# Design review: a minibinder for Pleistophoridae tRNA-intron lyase

A tyrosine on one helix of the target, the tRNA-intron lyase of Pleistophoridae, meets both a helix and a strand of the 91-residue starting minibinder. None of these binders has been made or assayed; all structures and binding effects are computed.

Target sequence: MNHQKKLIRIKSYLTAAGYEISDGIKYGTDLLIYTHDKNKVHAKYACLAYDKQSYLSVVAVQRVVNGAGKILIFGDVKDDEVVFWRVERLSKRNEGDRMSGDNGG

Starting binder sequence: NDEAIKAFKNAIEQIEREIEETEDPEAREALEEFLDYTERVLEMIENGEIDGEMNWIFFQMAREALEEAMKSGSSAKPDIVDGLVLRPIPQ

Folding the sequences together gives this model.
Amino acid sequence: MNHQKKLIRIKSYLTAAGYEISDGIKYGTDLLIYTHDKNKVHAKYACLAYDKQSYLSVVAVQRVVNGAGKILIFGDVKDDEVVFWRVERLSKRNEGDRMSGDNGG
Amino acid sequence: NDEAIKAFKNAIEQIEREIEETEDPEAREALEEFLDYTERVLEMIENGEIDGEMNWIFFQMAREALEEAMKSGSSAKPDIVDGLVLRPIPQ
């Protein structure tokens, strides 16, 4: 399924589920998704229809979206069903204390 | 998820060998950080926190990007090794 067909399916799903949506081009995404009245709240999610995006393009978009206080999600169509995943940065364990002198470990 | 788990375990072994064979300090550090990311993603899959199939696909994209950055001397390595993970959305 091409990107535009996926996007149509994702939009249809979201509107049928009662979410308000707008374009996400400002953040490099396809959609913005509002969990409440868009006149009263900022969009919570920014959505990309999953396609063959490059890894670094996704990293860049995730950084922009997260910097705006939003959550990046992928939407896809699998087995004729619309599905979503959150795209998150995996924070390092507190082993970042390598600088503070954990010598081995 | 069993196929993804096997693929991640094999990838970890390959990355461990690459680290042993890499003398350049910057490349070696990036590989060591990528190994840590890879091991953590595997742990999350084994614990049932994330889907193995989608995260394996995304991992391969990340691995390819790291290989390209190492070949070209790109400054993108930190953006790759602080990797992304795909989590399910509740409901």
């Amino acid at each position: 399924m091409n990107h535009q067909k996926k996007l149509i399916r994702i939009k249809s799903y979201l509107t049928a589920a009662g979410y308000e949506i707008s374009d996400g081009i400002k953040y490099g995404t396809d959609l913005l998704i509002y969990t409440h009245d868009k006149n009263k709240v900022h969009a919570k999610y920014a959505c990309l229809a999953y396609d063959k995006q490059s890894y670094l393009s996704v990293v860049a978009v995730q950084r922009v979206v997260n910097g705006a206080g939003k959550i990046l999600i992928f939407g896809d169509v699998k087995d004729d069903e619309v599905v979503f995943w959150r795209v998150e940065r995996l924070s390092k364990r507190n082993e970042g204390d390598r600088m503070s002198g954990d010598n081995g470990g | 998820n069993d196929e993804a788990i096997k693929a991640f375990k094999n990838a970890i072994e390959q990355i461990e060998r690459e680290i042993e064979e890499t003398e350049d300090p910057e490349a070696r550090e990036a590989l060591e950080e990528f190994l840590d990311y890879t091991e953590r993603v595997l742990e999350m899959i084994e614990n049932g926190e994330i889907d193995g199939e989608m995260n394996w696909i995304f991992f391969q994209m990340a691995r390819e990007a790291l290989e390209e950055a190492m070949k070209s001397g790109s400054s993108a390595k930190p953006d790759i090794v602080d990797g992304l993970v795909l989590r399910p959305i509740p409901q």

The tyrosine is target Y55, and the binder's third helix rests against it. The binder's strand pairs with target R86 and E88, while its second helix reaches the target loop around L90. This starting design is the first running best.

Design 1. F58L+M61Y+A65W is predicted to bind much more weakly. On the binder's third helix, Y61 trades target Y55 for Y50, W65 reaches target L56, and L58 loses the phenylalanine's contacts with target V58 and F74. Extra bulk nearby may not compensate for vacating that hydrophobic patch.

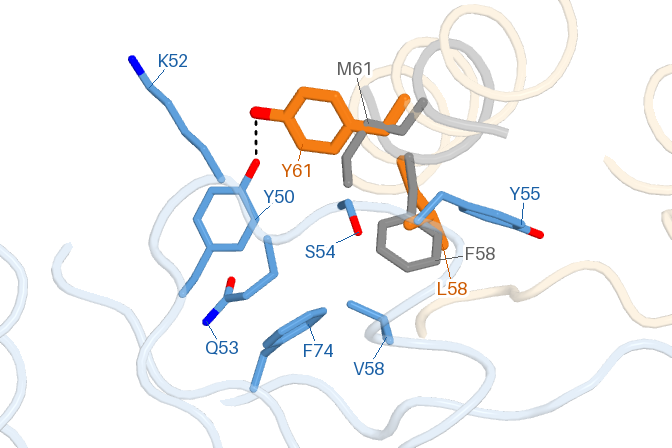
M61Y and F58L, with old side chains gray and new ones orange, beside target Y50, Y55, V58 and F74 in blue. The close-ups each come from a single predicted structure, whose polar contacts are dashed; the description keeps to bonds found in a majority of the models.

Design 2. R40Q+L84V leaves predicted binding about the same. Binder Q40 keeps only L90 of the target loop, and the shorter V84 keeps only target V87. New packing elsewhere, including binder L86 against target F74, may offset the losses. The running best stands.

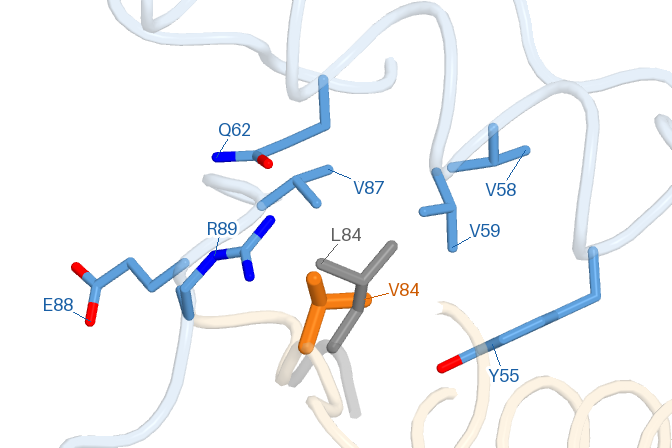
L84V near target Y55, V59 and V87.

Design 3. The calculation disfavors A62N+D82Q+R87K. Binder N62 and Q82 form hydrogen bonds to target Y55 and R63, respectively. Binder K87 retains the salt bridge to target E88 but approaches the like-charged target R86. That repulsion, or the cost of burying an amide against the tyrosine, could outweigh the new bonds.

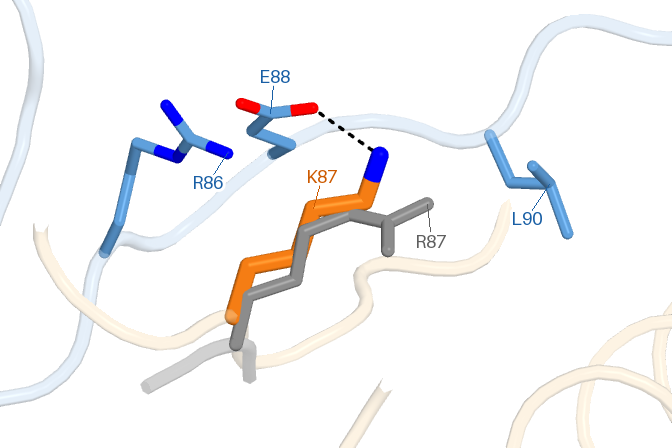
R87K beside target R86 and E88.

Design 4. With D79I+R87V, predicted binding is essentially unchanged. The binder gives up these positions' salt bridges to target R63 and E88 and gains packing against target L56 and R86. Binder D82 takes over the bridge to target R63, which may cushion the exchange. Neither substitution is kept.

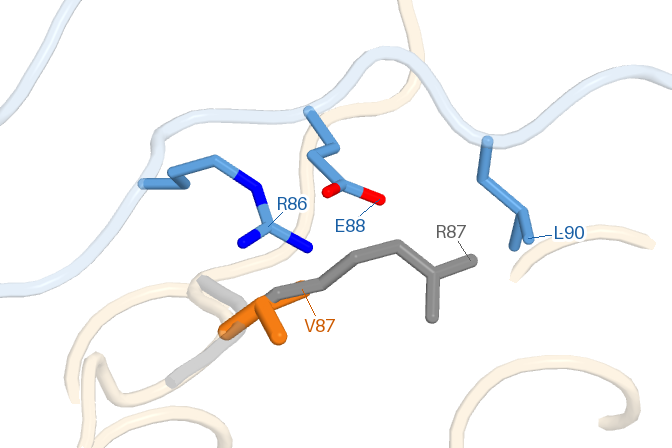
R87V with target R86, E88 and L90.

Design 5. I80W+L84Y+V85N is predicted to bind more weakly. Binder W80 spreads onto target Y55 and V59, and N85 adds a hydrogen bond to target E88. However, binder Y84 loses target V58, and binder F58 leaves target F74, suggesting that the larger rings disturb the packing around them.

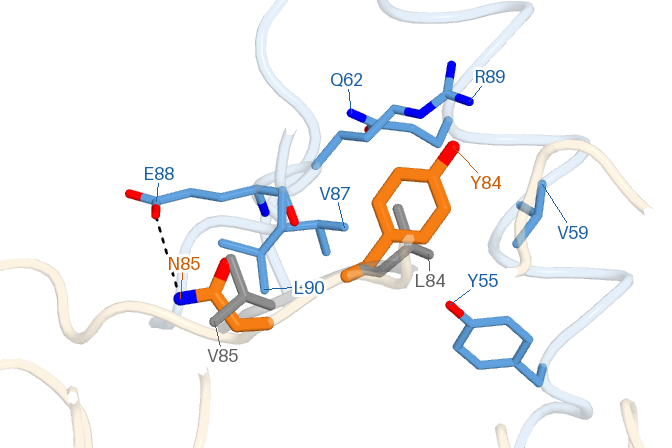
L84Y and V85N among target Y55, V59, V87 and E88.

Design 6. R40Q+W56Y+R87Y is predicted to bind more tightly and becomes the running best. Binder Q40 stays against target L90 and R93 without the former charge repulsion, while Y56, like the tryptophan before it, has no stable target contact. Binder Y87 gives up a salt bridge and lies against target R86 and E88, whose long side chains can support a ring. Binder I89 also gains a backbone hydrogen bond to target F84. Charge relief and longer strand pairing are both plausible causes.

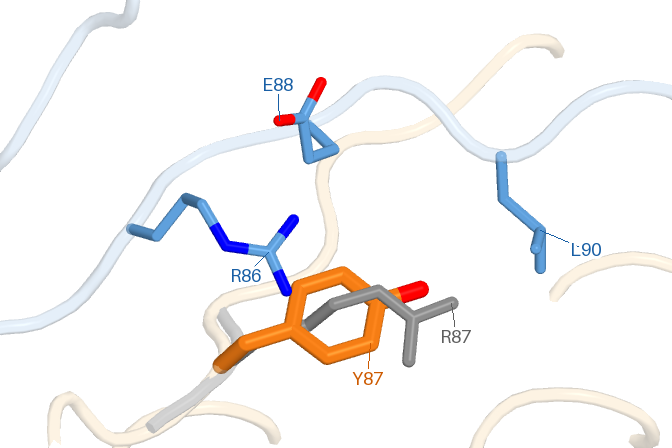
R87Y alongside target R86 and E88.

Design 7. L84P+Q91N is strongly disfavored by the calculation. Binder P84 loses the backbone hydrogen bond to target Y55 and the packing against target V58 and V59; proline's constrained backbone generally suits strands poorly. The shorter binder N91 also loses a hydrogen bond to target Y13, so either substitution could contribute.

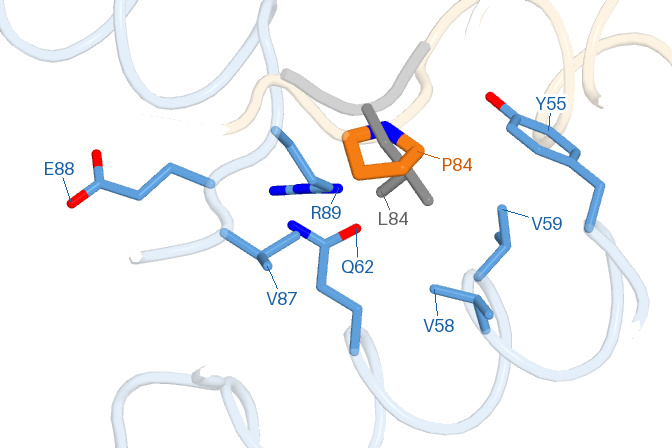
L84P near target Y55, V58, V59 and V87.

Design 8. For M54L+V85Y, the prediction is much weaker binding. Binder L54 still touches target W85, and Y85 keeps its backbone bond to target E88 while adding packing there. Next door, binder L86 leaves target W85 and binder Y87 leaves target E88, so the new ring may be displacing its neighbors.

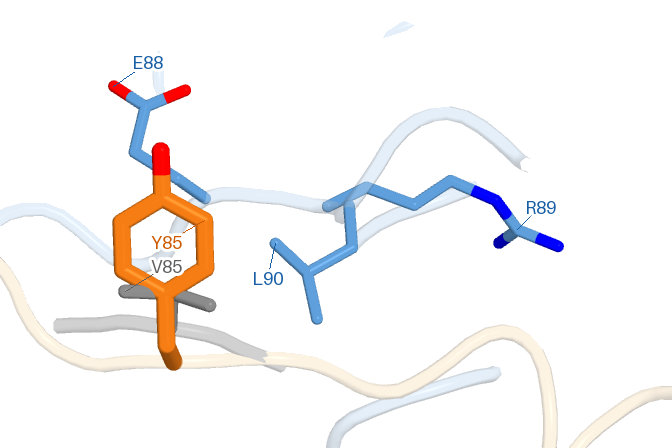
V85Y beside target E88, R89 and L90.

Design 9. E33N+D82A+Y87R is predicted to bind far more weakly. Binder N33 cannot keep the salt bridge to target K92, and A82 shifts its backbone bond from target R89 to Y55. Binder R87 regains the bridge to target E88 but sits near the positive target R86. Binder I89 also loses its backbone bond to target F84, which may loosen the end of the strand.

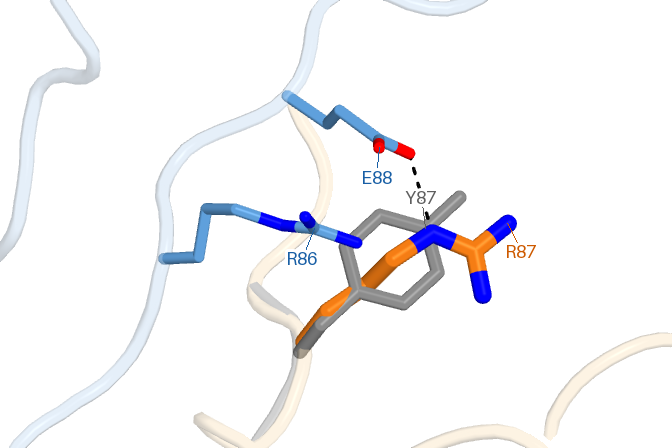
Y87R with target R86 and E88.

Design 10. The calculation favors D82Q+L84V, making it the running best. Binder Q82 adds a hydrogen bond and packing to its backbone bond with target R89. Binder V84 retains target Y55 but sheds target V58, V59 and V87, while binder D36, Q40 and E43 gain polar contacts with target S91 or R93. Each substitution appeared earlier without a gain, so the benefit probably depends on their pairing or on the background from design 6.

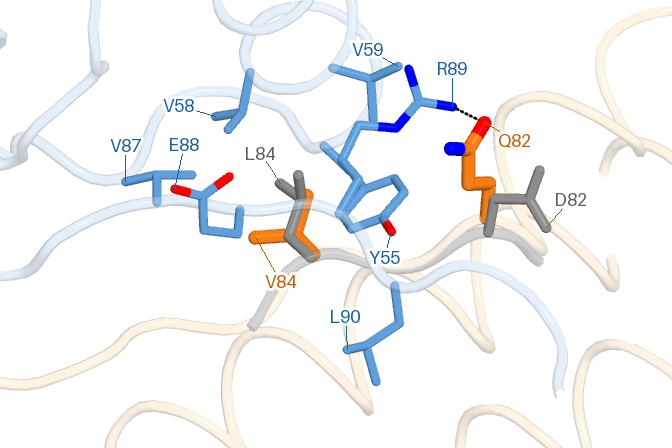
L84V and D82Q near target Y55, V87 and R89.

Design 11. Q40Y+I80T+G83W gives much weaker predicted binding. Binder Y40 loses target S91 and R93, and T80 lets go of target Y55 and L56. Binder W83 reaches target Y55 and keeps its backbone bond to target L90, but binder D36 and Y37 lose their contacts with that loop. A looser hold by the second helix is one likely cost.

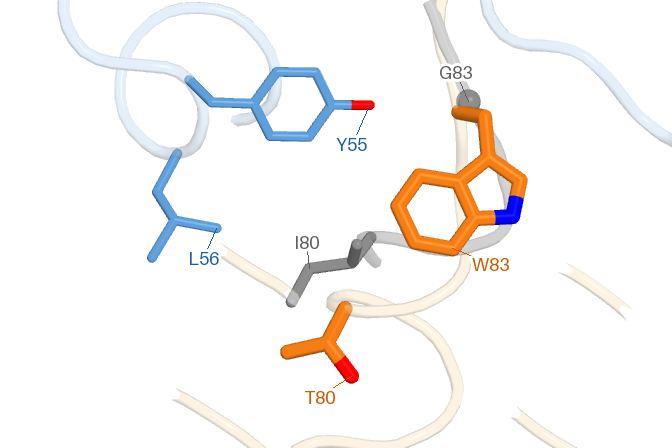
G83W and I80T beside target Y55 and L56.

Design 12. The calculation heavily disfavors I57F+M61L+Y87R. Binder position 57 only grazes target Y50 with either side chain, and L61 keeps target Y55 but loses S54. Binder R87 again brings positive charge near target R86, and binder P88 leaves target W85, hinting at a disturbed strand.

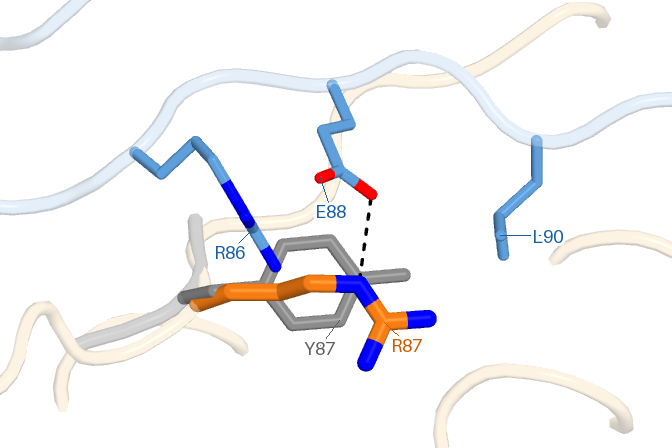
Y87R near target R86, E88 and L90.

Design 13. F59Y+Q60N+Y87R is predicted to bind more weakly. Binder positions 59 and 60 make no lasting target contact before or after. Binder R87 forms a salt bridge to target E88 but lacks the tyrosine's packing against target R86, and binder P88 again loses target W85. Y87R is common to designs 9, 12 and 13, which suggests that the ring matters, although it is never changed alone.

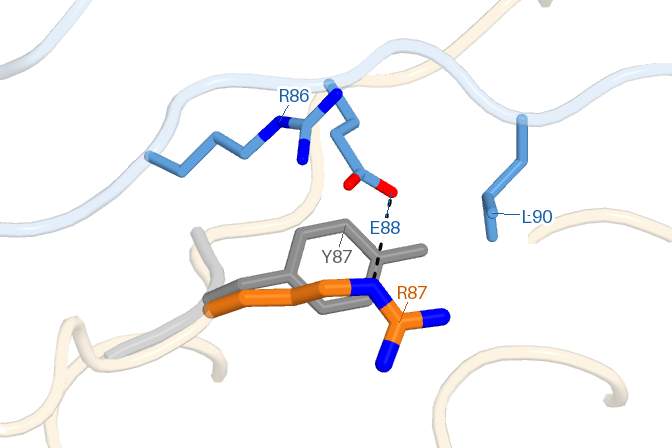
Y87R alongside target R86 and E88.

Design 14. Q60N+M61L makes little difference to predicted binding and is not carried forward. Binder N60 stays off the interface, and L61 keeps target Y55 while losing S54. This tolerance suggests that the losses in designs 12 and 13 arise from their other substitutions.

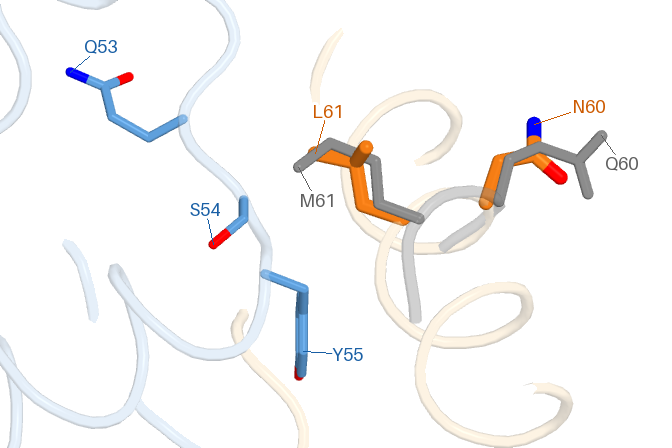
M61L and Q60N with target Q53, S54 and Y55.

Design 15. E43D+M54Y+V85F is sharply disfavored by the calculation. In the running best, these binder positions contact target R93, W85 and L90, respectively, and V85 also pairs with the backbone of target E88. The variant cannot be placed reliably on the target, so there are no new contacts to explain the result.

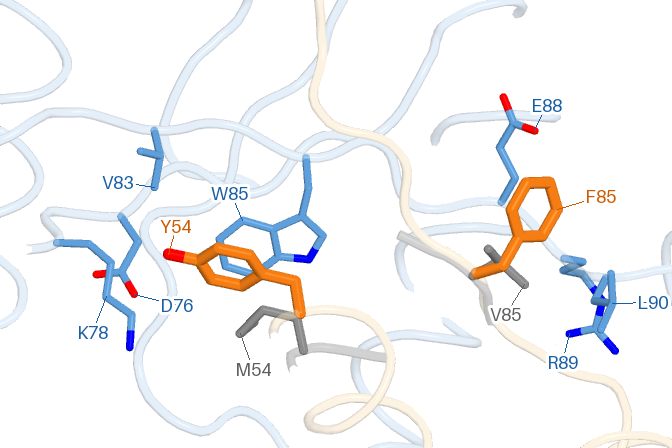
V85F and M54Y shown with target W85, E88 and L90.

Design 16. With D51V+A62L+Q82F, the binder is expected to bind much more weakly. Binder V51 loses target W85, while the bulkier L62 stays against target Y55. Binder F82 still touches target R89 but no longer hydrogen-bonds to it. The second helix's polar contacts gained in design 10 also disappear, which may explain part of the drop.

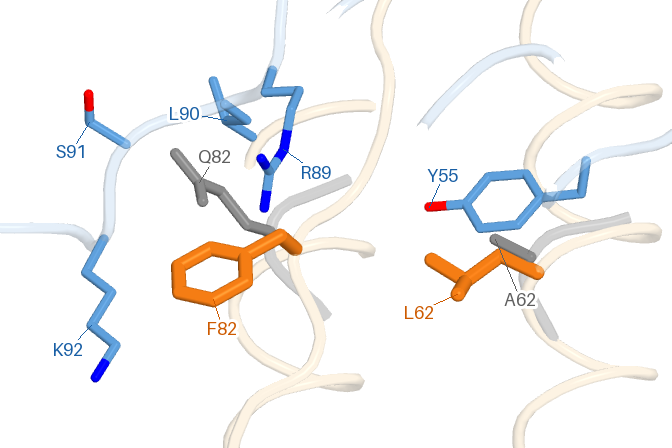
Q82F and A62L near target Y55, R89 and S91.

The best design overall is design 10, which carries R40Q+W56Y+D82Q+L84V+R87Y and is predicted to bind far more tightly than the start, with a confidently modelled interface.

Final binder sequence: NDEAIKAFKNAIEQIEREIEETEDPEAREALEEFLDYTEQVLEMIENGEIDGEMNYIFFQMAREALEEAMKSGSSAKPDIVQGVVLYPIPQ

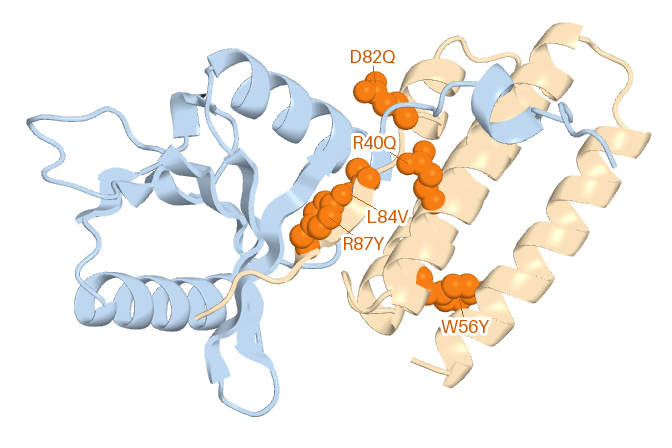
The final complex, with the target pale blue, the binder pale orange and side chains that differ from the start as orange spheres.

The predictions favor a binder whose backbone pairs along target F84, R86, E88 and L90. In this stretch of the binder they prefer glutamine at 82 to hydrogen-bond with target R89, compact valines at 84 and 85, and tyrosine at 87 against target R86 and E88. Binder L86 and I89 supply hydrophobic packing around target W85. On the helices, the favored design keeps F58 against target V58 and F74, small alanines at 62 and 65 against target Y55, and I80 against target L56; position 61 appears to accept methionine or leucine. Target R93 is met by neutral binder Q40 and acidic D36, E39 and E43.

The predictions argue against proline or tyrosine at binder position 84, aromatics at 85, positive charge at 87, and added bulk at 62, 65 or 83. Each caution is an inference from substitutions made in combination.